The target is NirD, the small subunit of a nitrite reductase. Its binding site is built mostly of loops, with contributions from several strands, and mixes aromatic and aliphatic side chains with acidic ones.

Target sequence: MMKWIDIAEIDEFPSNTSKAVTVEGTKIAVFNLKGEFYAIEDACTHDYKTLTGGAIDGDQVICPWHGARFHIKTGEALSAPAYDPVATFTTRVENGMVQVAWIDE

The binder is an antibody Fv, with this starting sequence: VH: QVQLVQSGAEVKKPGSSVKVSCKASGGSVSLGPLHWVRQAPGQGLEWMGGILLYYGETDYNQRFKGRVTITADESTSTAYMELSSLRSEDTAVYYCARFEFVPRGERSTSYWGQGTLVTVSS VL: DIVMTQTPLSLSVTPGQPASISCRSSQSLLTPNGNSKLHWYLQKPGQSPQLLIYFASKRASGVPDRFSGSGSGTDFTLKISRVEAEDVGVYYCMQSFSAHPTFGQGTKLEIK

A model of the two together, with the target as the first chain:
Amino acid sequence: MMKWIDIAEIDEFPSNTSKAVTVEGTKIAVFNLKGEFYAIEDACTHDYKTLTGGAIDGDQVICPWHGARFHIKTGEALSAPAYDPVATFTTRVENGMVQVAWIDE
Amino acid sequence: QVQLVQSGAEVKKPGSSVKVSCKASGGSVSLGPLHWVRQAPGQGLEWMGGILLYYGETDYNQRFKGRVTITADESTSTAYMELSSLRSEDTAVYYCARFEFVPRGERSTSYWGQGTLVTVSS
Amino acid sequence: DIVMTQTPLSLSVTPGQPASISCRSSQSLLTPNGNSKLHWYLQKPGQSPQLLIYFASKRASGVPDRFSGSGSGTDFTLKISRVEAEDVGVYYCMQSFSAHPTFGQGTKLEIK
């Protein structure tokens, strides 16, 4: 069953920032990249600490703990010490609200 | 879908080197890690090393360090594994492989090349 | 490196009977997210390895439901509820917990 989870009003979500939400025990990081929104699992695959708050370098987030880089649009691990990708999630903007899709497994 | 196509079989003399290619096509395969795994006749699978394709960062199994060099050419989506100072025990099928283990969903899979037989004999 | 130990190394099974293969790792493969980074492969004769089970218990696309995986941390089991002739080959467990993936020794499954 799919549902949409509210993240933030678009006016309260500045470009080149991230916000986190927890849905059914899963942490999700949502990124605003110049008005386009992307969501990935908020867990670095190196040590499983959060990616939210890490520096954003173009389409990449830099894990604030050990510096692993992830591609925000695809979830791919791009640099050591991470090697496994993170899950990605569909986003949308509906009536000014940034949302992420959640599908129960 | 991602496909990994390897170069053909080779026969080499002891002391020489071999360079096996692995060309990736389809999907977004050029960003994530690519691994090299070998299998000697009648033996199990042995990881040799890997490369994070985006930045070219490499890592090697200590047993092969010094004899294995892994490189990639992003413009052709091709990775290479070169094994130097060949010995008869290096006779094996050499695979390139990519693992996509996604924490959620049903999209986890692995991609293996068809294998490249390298025979080392006098 | 993380050592992966499989038992048995060889298995001969009458068609239609169950089979069970054990894999033990030298250290925990459990991540904080609750997933164990343990995967099962089948290498049929003359073929490249193919993924059967990922994250200990999840079946890969196209894998029949007679294959199941269980376990967490260090001890894992692959079960085949009813072995068929097409299941012949060598089964490997593999860990992706560390940067250096390692494989078990393999379990050869034959039809009796």

Antibody residues carry the prefix H: for the heavy chain or L: for the light chain, and target residues have no prefix. Numbering runs sequentially along each chain and follows no antibody convention. All structures and outcomes described here are computed predictions, and none comes from an experiment.

In the starting design, which is the first lead, CDR-H1 lies against His71 and Glu76, and CDR-H2 covers Leu78, Ser79 and Ala80. CDR-H3 reaches across to Phe89, Trp102 and Glu105, while the light chain meets Tyr48, Tyr83 and Asp84.

## Variant 1: H:L31F, H:R104K, L:P32N

H:Leu31 rests on His71 and Glu76, and L:Pro32 on Tyr48. H:Arg104 lies against Phe89 and Trp102, hydrogen-bonds to the Ile103 backbone and forms a salt bridge with Glu105. Replacing the three gives a variant that ranks far worse than the start, with no reliable placement on the target. Lysine keeps the charge but lacks arginine's flat guanidinium group, a possible cause that cannot be separated from the other mutations.

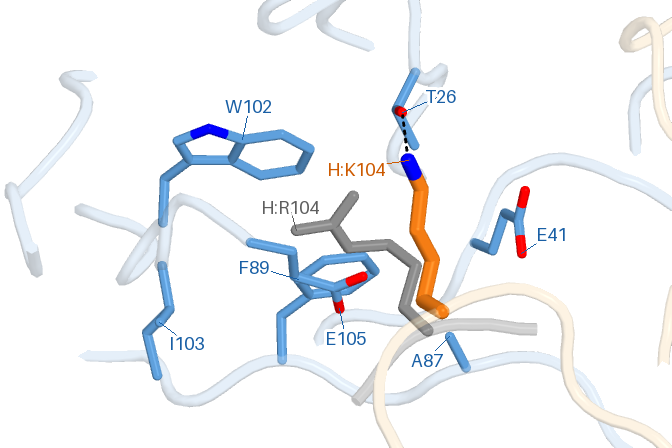
H:R104K near Phe89, Trp102 and Glu105, with the old side chain in gray, the new one in orange and target residues in blue. Throughout, dashed lines are the polar contacts of just the one model drawn; a bond that most other predictions lack is treated as absent in the text.

## Variant 2: H:Y54V, L:T31V, L:K37W

H:Tyr54 touches Leu78 and hydrogen-bonds to Gln60. L:Thr31 contacts Tyr48, while L:Lys37 hydrogen-bonds to that tyrosine and pairs with Asp84. The variant ranks far worse, and its pose is uncertain. All three replacements are more hydrophobic and may leave polar target groups without partners.

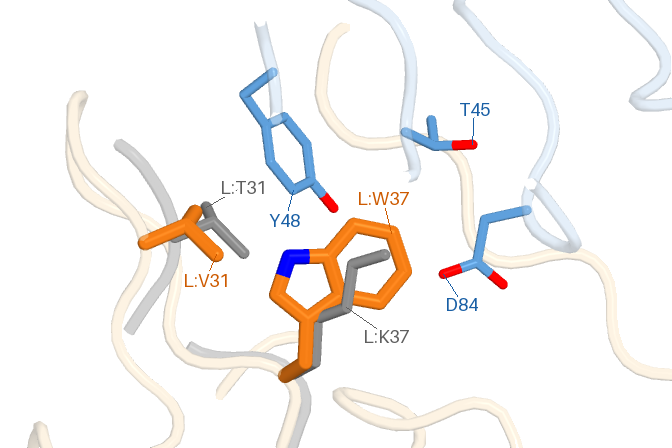
L:K37W and L:T31V beside Tyr48 and Asp84, superimposed on the lead's pose.

## Variant 3: H:L31R, H:L52A, H:V102E

These mutations replace aliphatic contacts: H:Leu31 with His71 and Glu76, H:Leu52 with Ser79, Ala80 and Tyr83, and H:Val102 with Ala87. The result is a far worse ranking, without a dependable complex. Shortening one side chain and charging the other two plausibly disrupts nonpolar packing across the heavy chain.

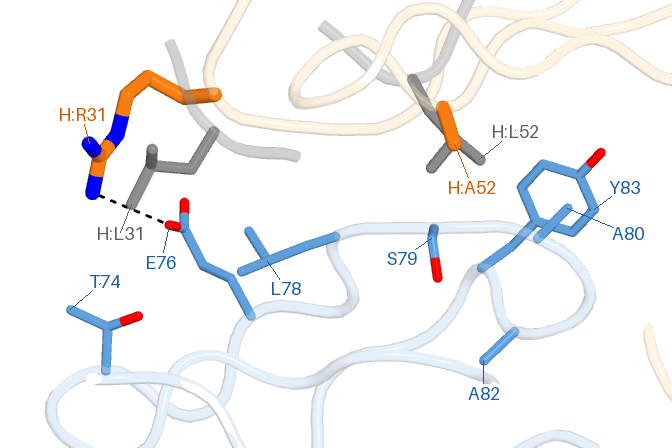
H:L52A and H:L31R with Glu76, Ser79, Ala80 and Tyr83.

## Variant 4: H:Y54L, H:Y55W, H:E57K

In CDR-H2, both tyrosines hydrogen-bond to Gln60 and touch Leu78, and H:Tyr55 also meets Arg69 and Ser79. H:Glu57 contacts Ser79 and bonds to the Ala80 backbone. This combination ranks far worse, and no clear binding mode emerges. Altering so much of one loop's shape and polarity may spoil its fit.

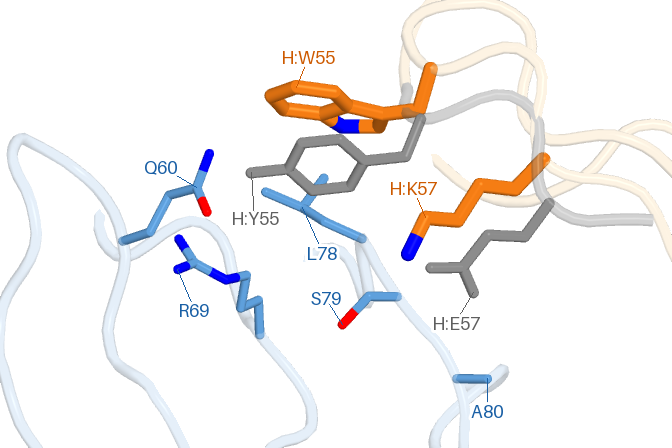
H:Y55W and H:E57K near Gln60, Arg69, Ser79 and Ala80, overlaid on the lead's pose.

## Variant 5: H:Y54I, H:Y55W, L:A99Y

The tyrosines facing Gln60 and Leu78 change along with L:Ala99, which touches Tyr83 from CDR-L3. The variant ranks far worse and cannot be placed with confidence. The larger rings could crowd the interface, although the loss of H:Tyr54 might be enough.

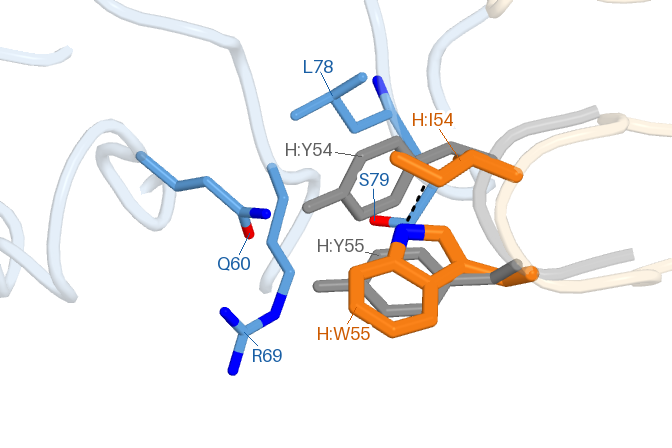
H:Y55W and H:Y54I beside Gln60, Arg69, Leu78 and Ser79.

## Variant 6: H:Y55F, H:G105N, L:K37P

Each original residue makes a polar contact: H:Tyr55 with Gln60, the H:Gly105 backbone with Glu105, and L:Lys37 with Tyr48 and Asp84. A far worse ranking follows, and the interface is unresolved. Phenylalanine lacks the hydroxyl and proline the charge. Removing a glycine or adding a proline can also reshape a loop, so any of the three could contribute.

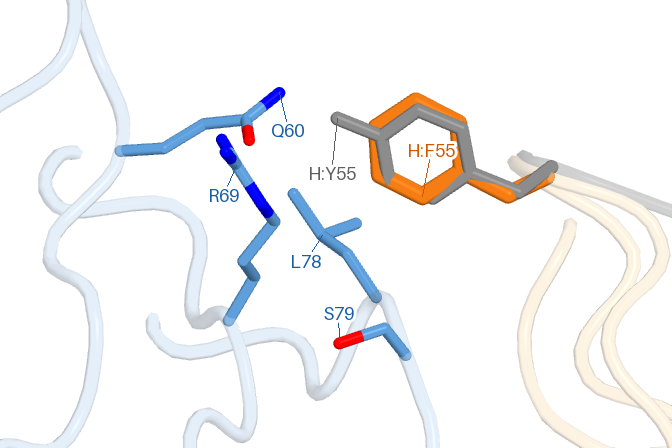
H:Y55F among Gln60, Arg69, Leu78 and Ser79.

## Variant 7: H:Y54I

Only H:Tyr54, the partner of Gln60 and Leu78, changes here. The variant ranks far worse than the current lead and has no trustworthy pose. This mutation alone could therefore account for variant 5. Hydrophobicity is apparently insufficient at this position, perhaps because a short, β-branched side chain cannot lie along Leu78 as tyrosine does.

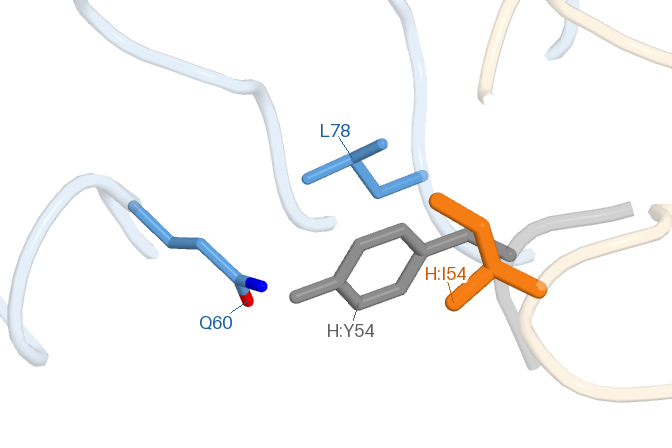
H:Y54I next to Gln60 and Leu78.

## Variant 8: H:Y55Q, L:N33R, L:K37V

H:Tyr55 sits among Gln60, Arg69, Leu78 and Ser79. L:Asn33 touches Tyr48, and L:Lys37 engages both Tyr48 and Asp84. With these replaced, the design ranks far worse and its orientation on NirD is doubtful. Loss of the aromatic surface and loss of the salt bridge are both plausible causes.

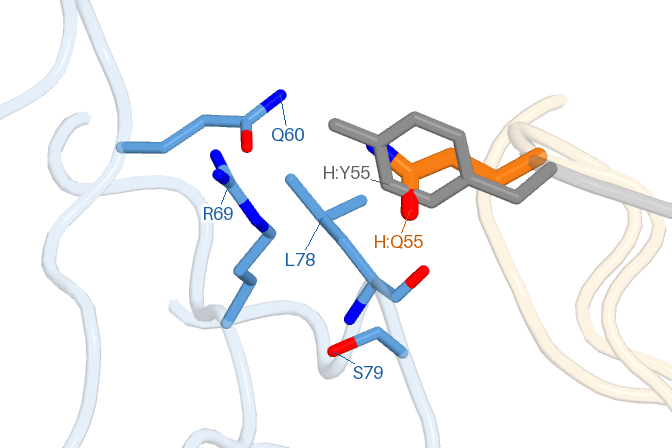
H:Y55Q with Gln60, Arg69, Leu78 and Ser79.

## Variant 9: H:S28R, L:T31L, L:K37F

H:Ser28 only grazes Glu76, whereas L:Thr31 and L:Lys37 both meet Tyr48, and the lysine pairs with Asp84. The variant ranks far worse, leaving no reliable contacts to inspect. Every replacement of L:Lys37 has accompanied a large drop, which suggests that Asp84 favors a positive partner, but none was made alone.

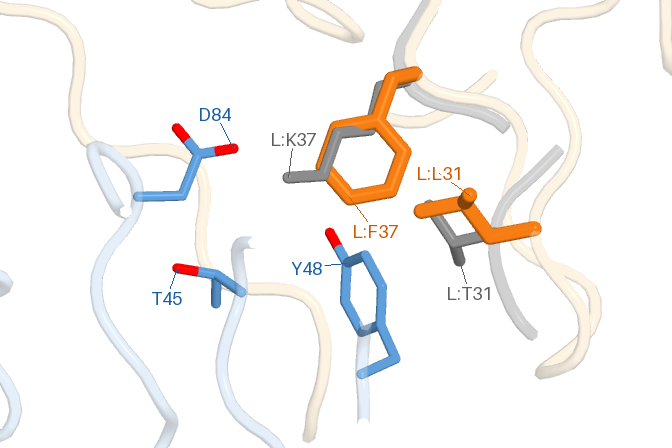
L:K37F and L:T31L near Tyr48 and Asp84, placed on the lead's pose.

## Variant 10: H:L31Y

H:Leu31, which rests on His71 and Glu76 from CDR-H1, becomes tyrosine. This variant ranks better and becomes the current lead.

H:Tyr31 lies against Glu76 and Leu78. CDR-H3 gains contacts too: H:Glu100 and H:Val102 meet Pro85, and the H:Phe101 backbone hydrogen-bonds to Asp84. A broad ring with a polar tip probably suits a surface that is part acidic and part aliphatic, and it may help seat the neighboring loop.

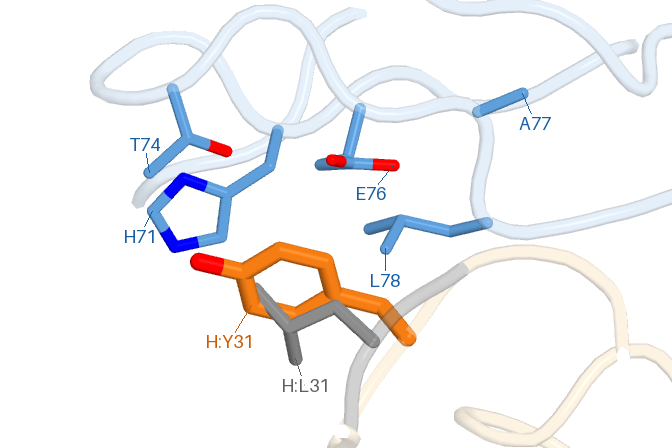
H:L31Y beside His71, Glu76 and Leu78.

## Variant 11: H:Y31R, H:L52R, H:R104K

In the current lead, H:Tyr31 covers Glu76 and Leu78, and H:Leu52 touches Ser79, Ala80 and Tyr83. H:Arg104 contacts Ala87, Phe89, Trp102 and Glu105 and bonds to the Ile103 backbone. The triple mutant ranks worse.

H:Arg52 keeps the leucine's contacts and adds a hydrogen bond to the Ala82 backbone, while H:Asp59 gains one to Tyr83. However, H:Arg31 trades the ring's packing for a backbone hydrogen bond to Glu76, H:Lys104 retains only Trp102, and H:Arg98 loses its salt bridge to Glu76. The losses seem to outweigh the new bonds.

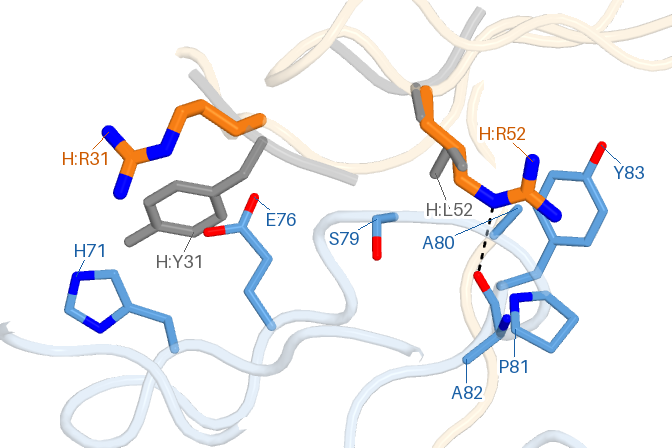
H:L52R and H:Y31R with Glu76, Ser79, Ala82 and Tyr83.

## Variant 12: L:N33F

L:Asn33, one of the CDR-L1 residues around Tyr48, becomes phenylalanine. The design ranks worse than the current lead. The ring keeps Tyr48 and reaches Ala43, and H:Tyr31 gains a hydrogen bond to His71. These added contacts do not explain the decline.

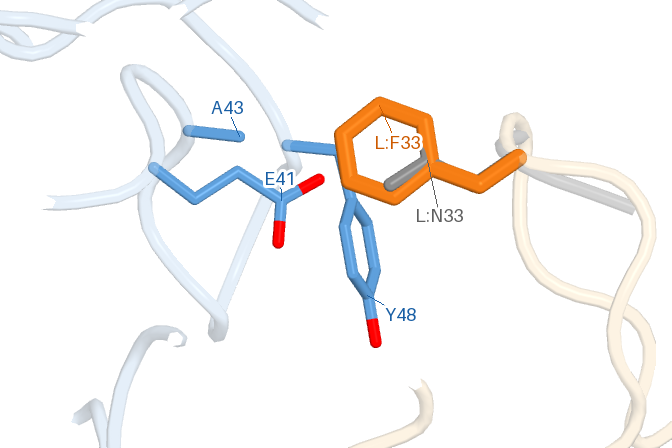
L:N33F near Glu41, Ala43 and Tyr48.

## Variant 13: H:Y31R, H:F101L, H:R104D

H:Tyr31 meets Glu76 and Leu78, the H:Phe101 backbone bonds to Asp84, and H:Arg104 spans the patch around Phe89, Trp102 and Glu105. Together the mutations rank far worse, with no credible pose. Aspartate would bring a negative charge close to Glu105, a likely liability, although its share of the drop is unknown.

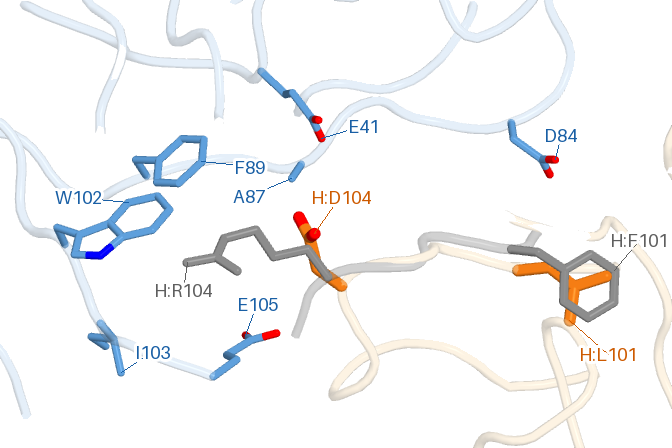
H:R104D and H:F101L near Asp84, Phe89, Trp102 and Glu105, superimposed on the lead's pose.

## Variant 14: H:P33L, H:Y54K, H:E57Q

H:Pro33 makes marginal contact with Tyr83. H:Tyr54 engages Gln60 and Leu78, and H:Glu57 meets Ser79 and the Ala80 backbone. The variant ranks about level with the current lead, which is retained.

H:Leu33 now rests against Tyr83, and H:Gln57 preserves the glutamate's contacts. H:Lys54 keeps Leu78 without bonding to Gln60, so that bond appears dispensable in this setting. Elsewhere, H:Phe101 loses its bond to Asp84 and H:Arg104 leaves Ala87. Gains and losses may simply cancel.

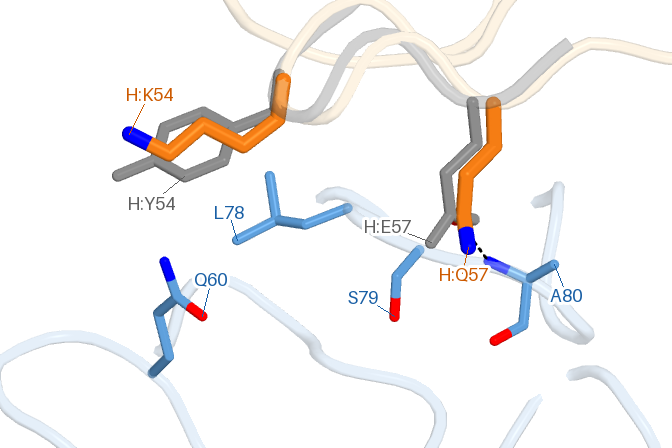
H:E57Q and H:Y54K beside Gln60, Leu78, Ser79 and Ala80.

## Variant 15: H:R104Y

Tyrosine replaces H:Arg104, which touches Ala87, Phe89, Trp102 and Glu105 and bonds to the Ile103 backbone. The ranking is worse.

The ring keeps Ala87 and Phe89 and hydrogen-bonds to Thr26, but gives up Trp102, Ile103 and Glu105. L:Ser96 and L:Phe97 gain bonds to Asp84 and Tyr48, respectively, while H:Arg98 loses its pairing with Glu76. Arginine probably fits better because it combines reach, a flat face and positive charge at a patch both aromatic and acidic.

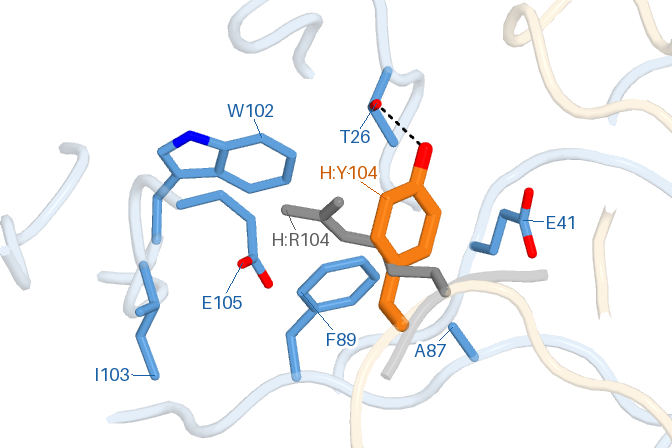
H:R104Y among Thr26, Ala87, Phe89, Trp102 and Glu105.

## Variant 16: H:Y54H

Histidine takes the place of H:Tyr54 beside Gln60 and Leu78. This single mutation ranks far worse, and the complex is no longer confidently predicted. Aromaticity and hydrogen-bonding capacity thus seem insufficient. Reach along Leu78 may matter more, since histidine and isoleucine are fairly short, whereas the longer lysine is tolerated, albeit with other mutations.

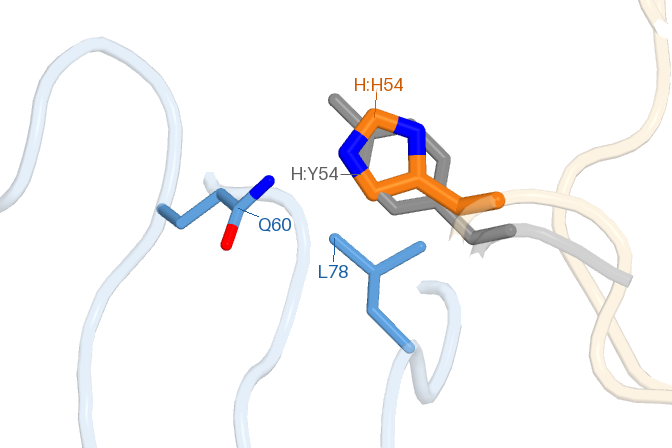
H:Y54H next to Gln60 and Leu78.

## Variant 17: H:E100K, H:R107Q, L:H100S

H:Glu100 touches Pro85 and holds its negative charge close to that of Glu76. H:Arg107 only brushes Thr74 and Thr88, and L:His100 has no consistent target contact. The variant ranks better, and all three mutations pass into the current lead.

H:Lys100 keeps Pro85 and forms a salt bridge with Glu76, while H:Arg98 loses its own. H:Gln107 rests on Ala87 and bonds to the Thr88 backbone, H:Asp59 bonds to Tyr83, and L:Ser100 remains unengaged. Turning repulsion into attraction is an appealing explanation, but the glutamine's contacts or an indirect effect of the serine could also contribute.

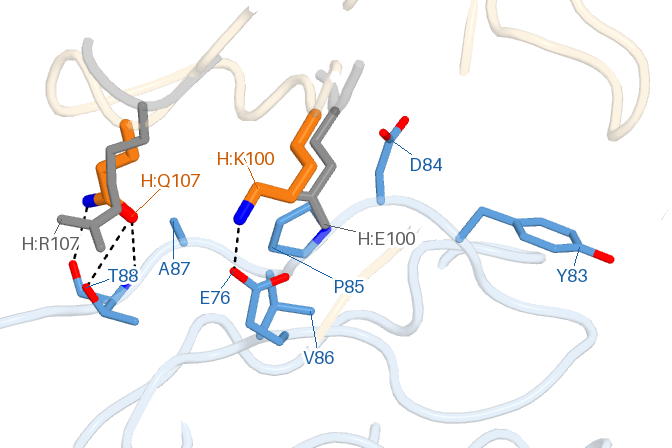
H:E100K and H:R107Q with Glu76, Pro85, Ala87 and Thr88.

## Variant 18: H:P33V, H:K100R, L:A99P

H:Pro33 scarcely reaches Tyr83, L:Ala99 lies against it, and H:Lys100 engages Glu76 and Pro85. Ranking better than the current lead, this variant replaces it.

H:Val33 and L:Pro99 both contact Tyr83. H:Arg100 preserves the salt bridge and the Pro85 contact, packs against Glu76 and hydrogen-bonds to the Thr74 backbone. The bonds from H:Asp59 to Tyr83 and H:Phe101 to Asp84 disappear, as does the contact of H:Arg104 with Ala87. Closer nonpolar packing around Tyr83 and the guanidinium's extra donors may together outweigh these losses.

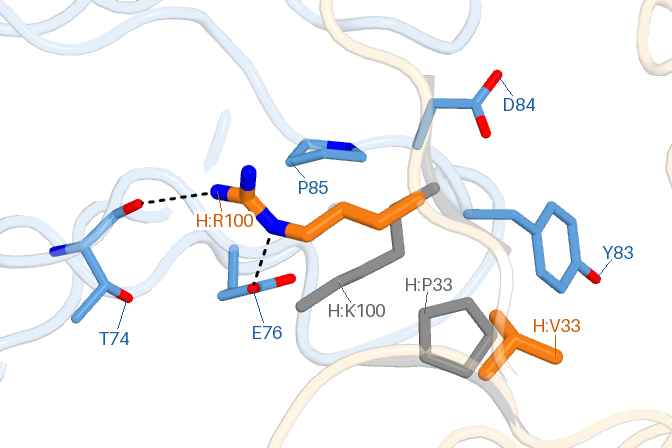
H:K100R and H:P33V near Thr74, Glu76, Tyr83 and Pro85.

## The resulting design

Variant 18 is the best design overall and ranks far better than the start, with a confidently predicted interface. It carries H:L31Y, H:P33V, H:E100R, H:R107Q, L:A99P and L:H100S.

Final sequence: VH: QVQLVQSGAEVKKPGSSVKVSCKASGGSVSYGVLHWVRQAPGQGLEWMGGILLYYGETDYNQRFKGRVTITADESTSTAYMELSSLRSEDTAVYYCARFRFVPRGEQSTSYWGQGTLVTVSS VL: DIVMTQTPLSLSVTPGQPASISCRSSQSLLTPNGNSKLHWYLQKPGQSPQLLIYFASKRASGVPDRFSGSGSGTDFTLKISRVEAEDVGVYYCMQSFSPSPTFGQGTKLEIK

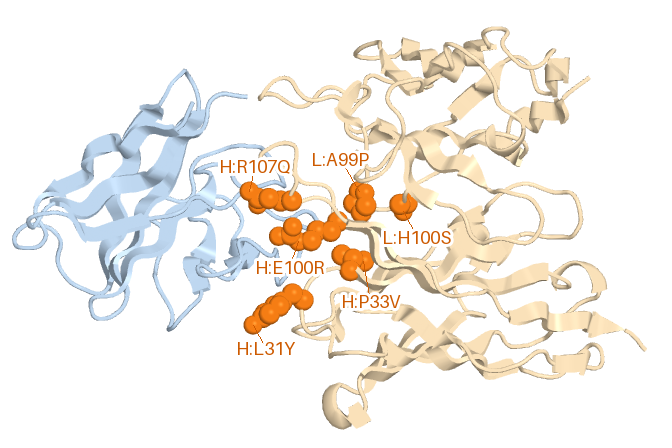
The final complex, with NirD in pale blue, the antibody in pale orange and side chains that differ from the start as orange spheres.

## What NirD favors in a binder

Around Glu76, the predictions favor tyrosine at H:31, covering His71, Glu76 and Leu78. This is the only gain traced to a single mutation. They also favor combinations with a positive residue at H:100, and in the final model both H:Arg100 and H:Arg98 pair with Glu76. Those combinations also put compact nonpolar residues at H:33 and L:99 against Tyr83, and a neutral hydrogen-bonding side chain at H:107 beside Thr88.

The rest of the predicted interface is inherited. H:Leu52, H:Tyr54 and H:Tyr55 supply broad packing around Leu78, with H:Tyr55 bonding to Gln60 and H:Glu57 to the Ala80 backbone. H:Tyr54 ends without its Gln60 bond, consistent with packing being its main role. H:Val102 covers Pro85 and Ala87, H:Arg104 matches Phe89, Trp102 and Glu105, and CDR-L1 surrounds Tyr48 while L:Lys37 pairs with Asp84.

The predictions argue most directly against isoleucine or histidine at H:54, tyrosine at H:104 and phenylalanine at L:33. With less certainty, because the evidence comes from combined mutations, they also disfavor removing the charge at L:37, placing arginine at H:31 or lysine at H:104, and presenting acidic side chains to Glu76 or Glu105.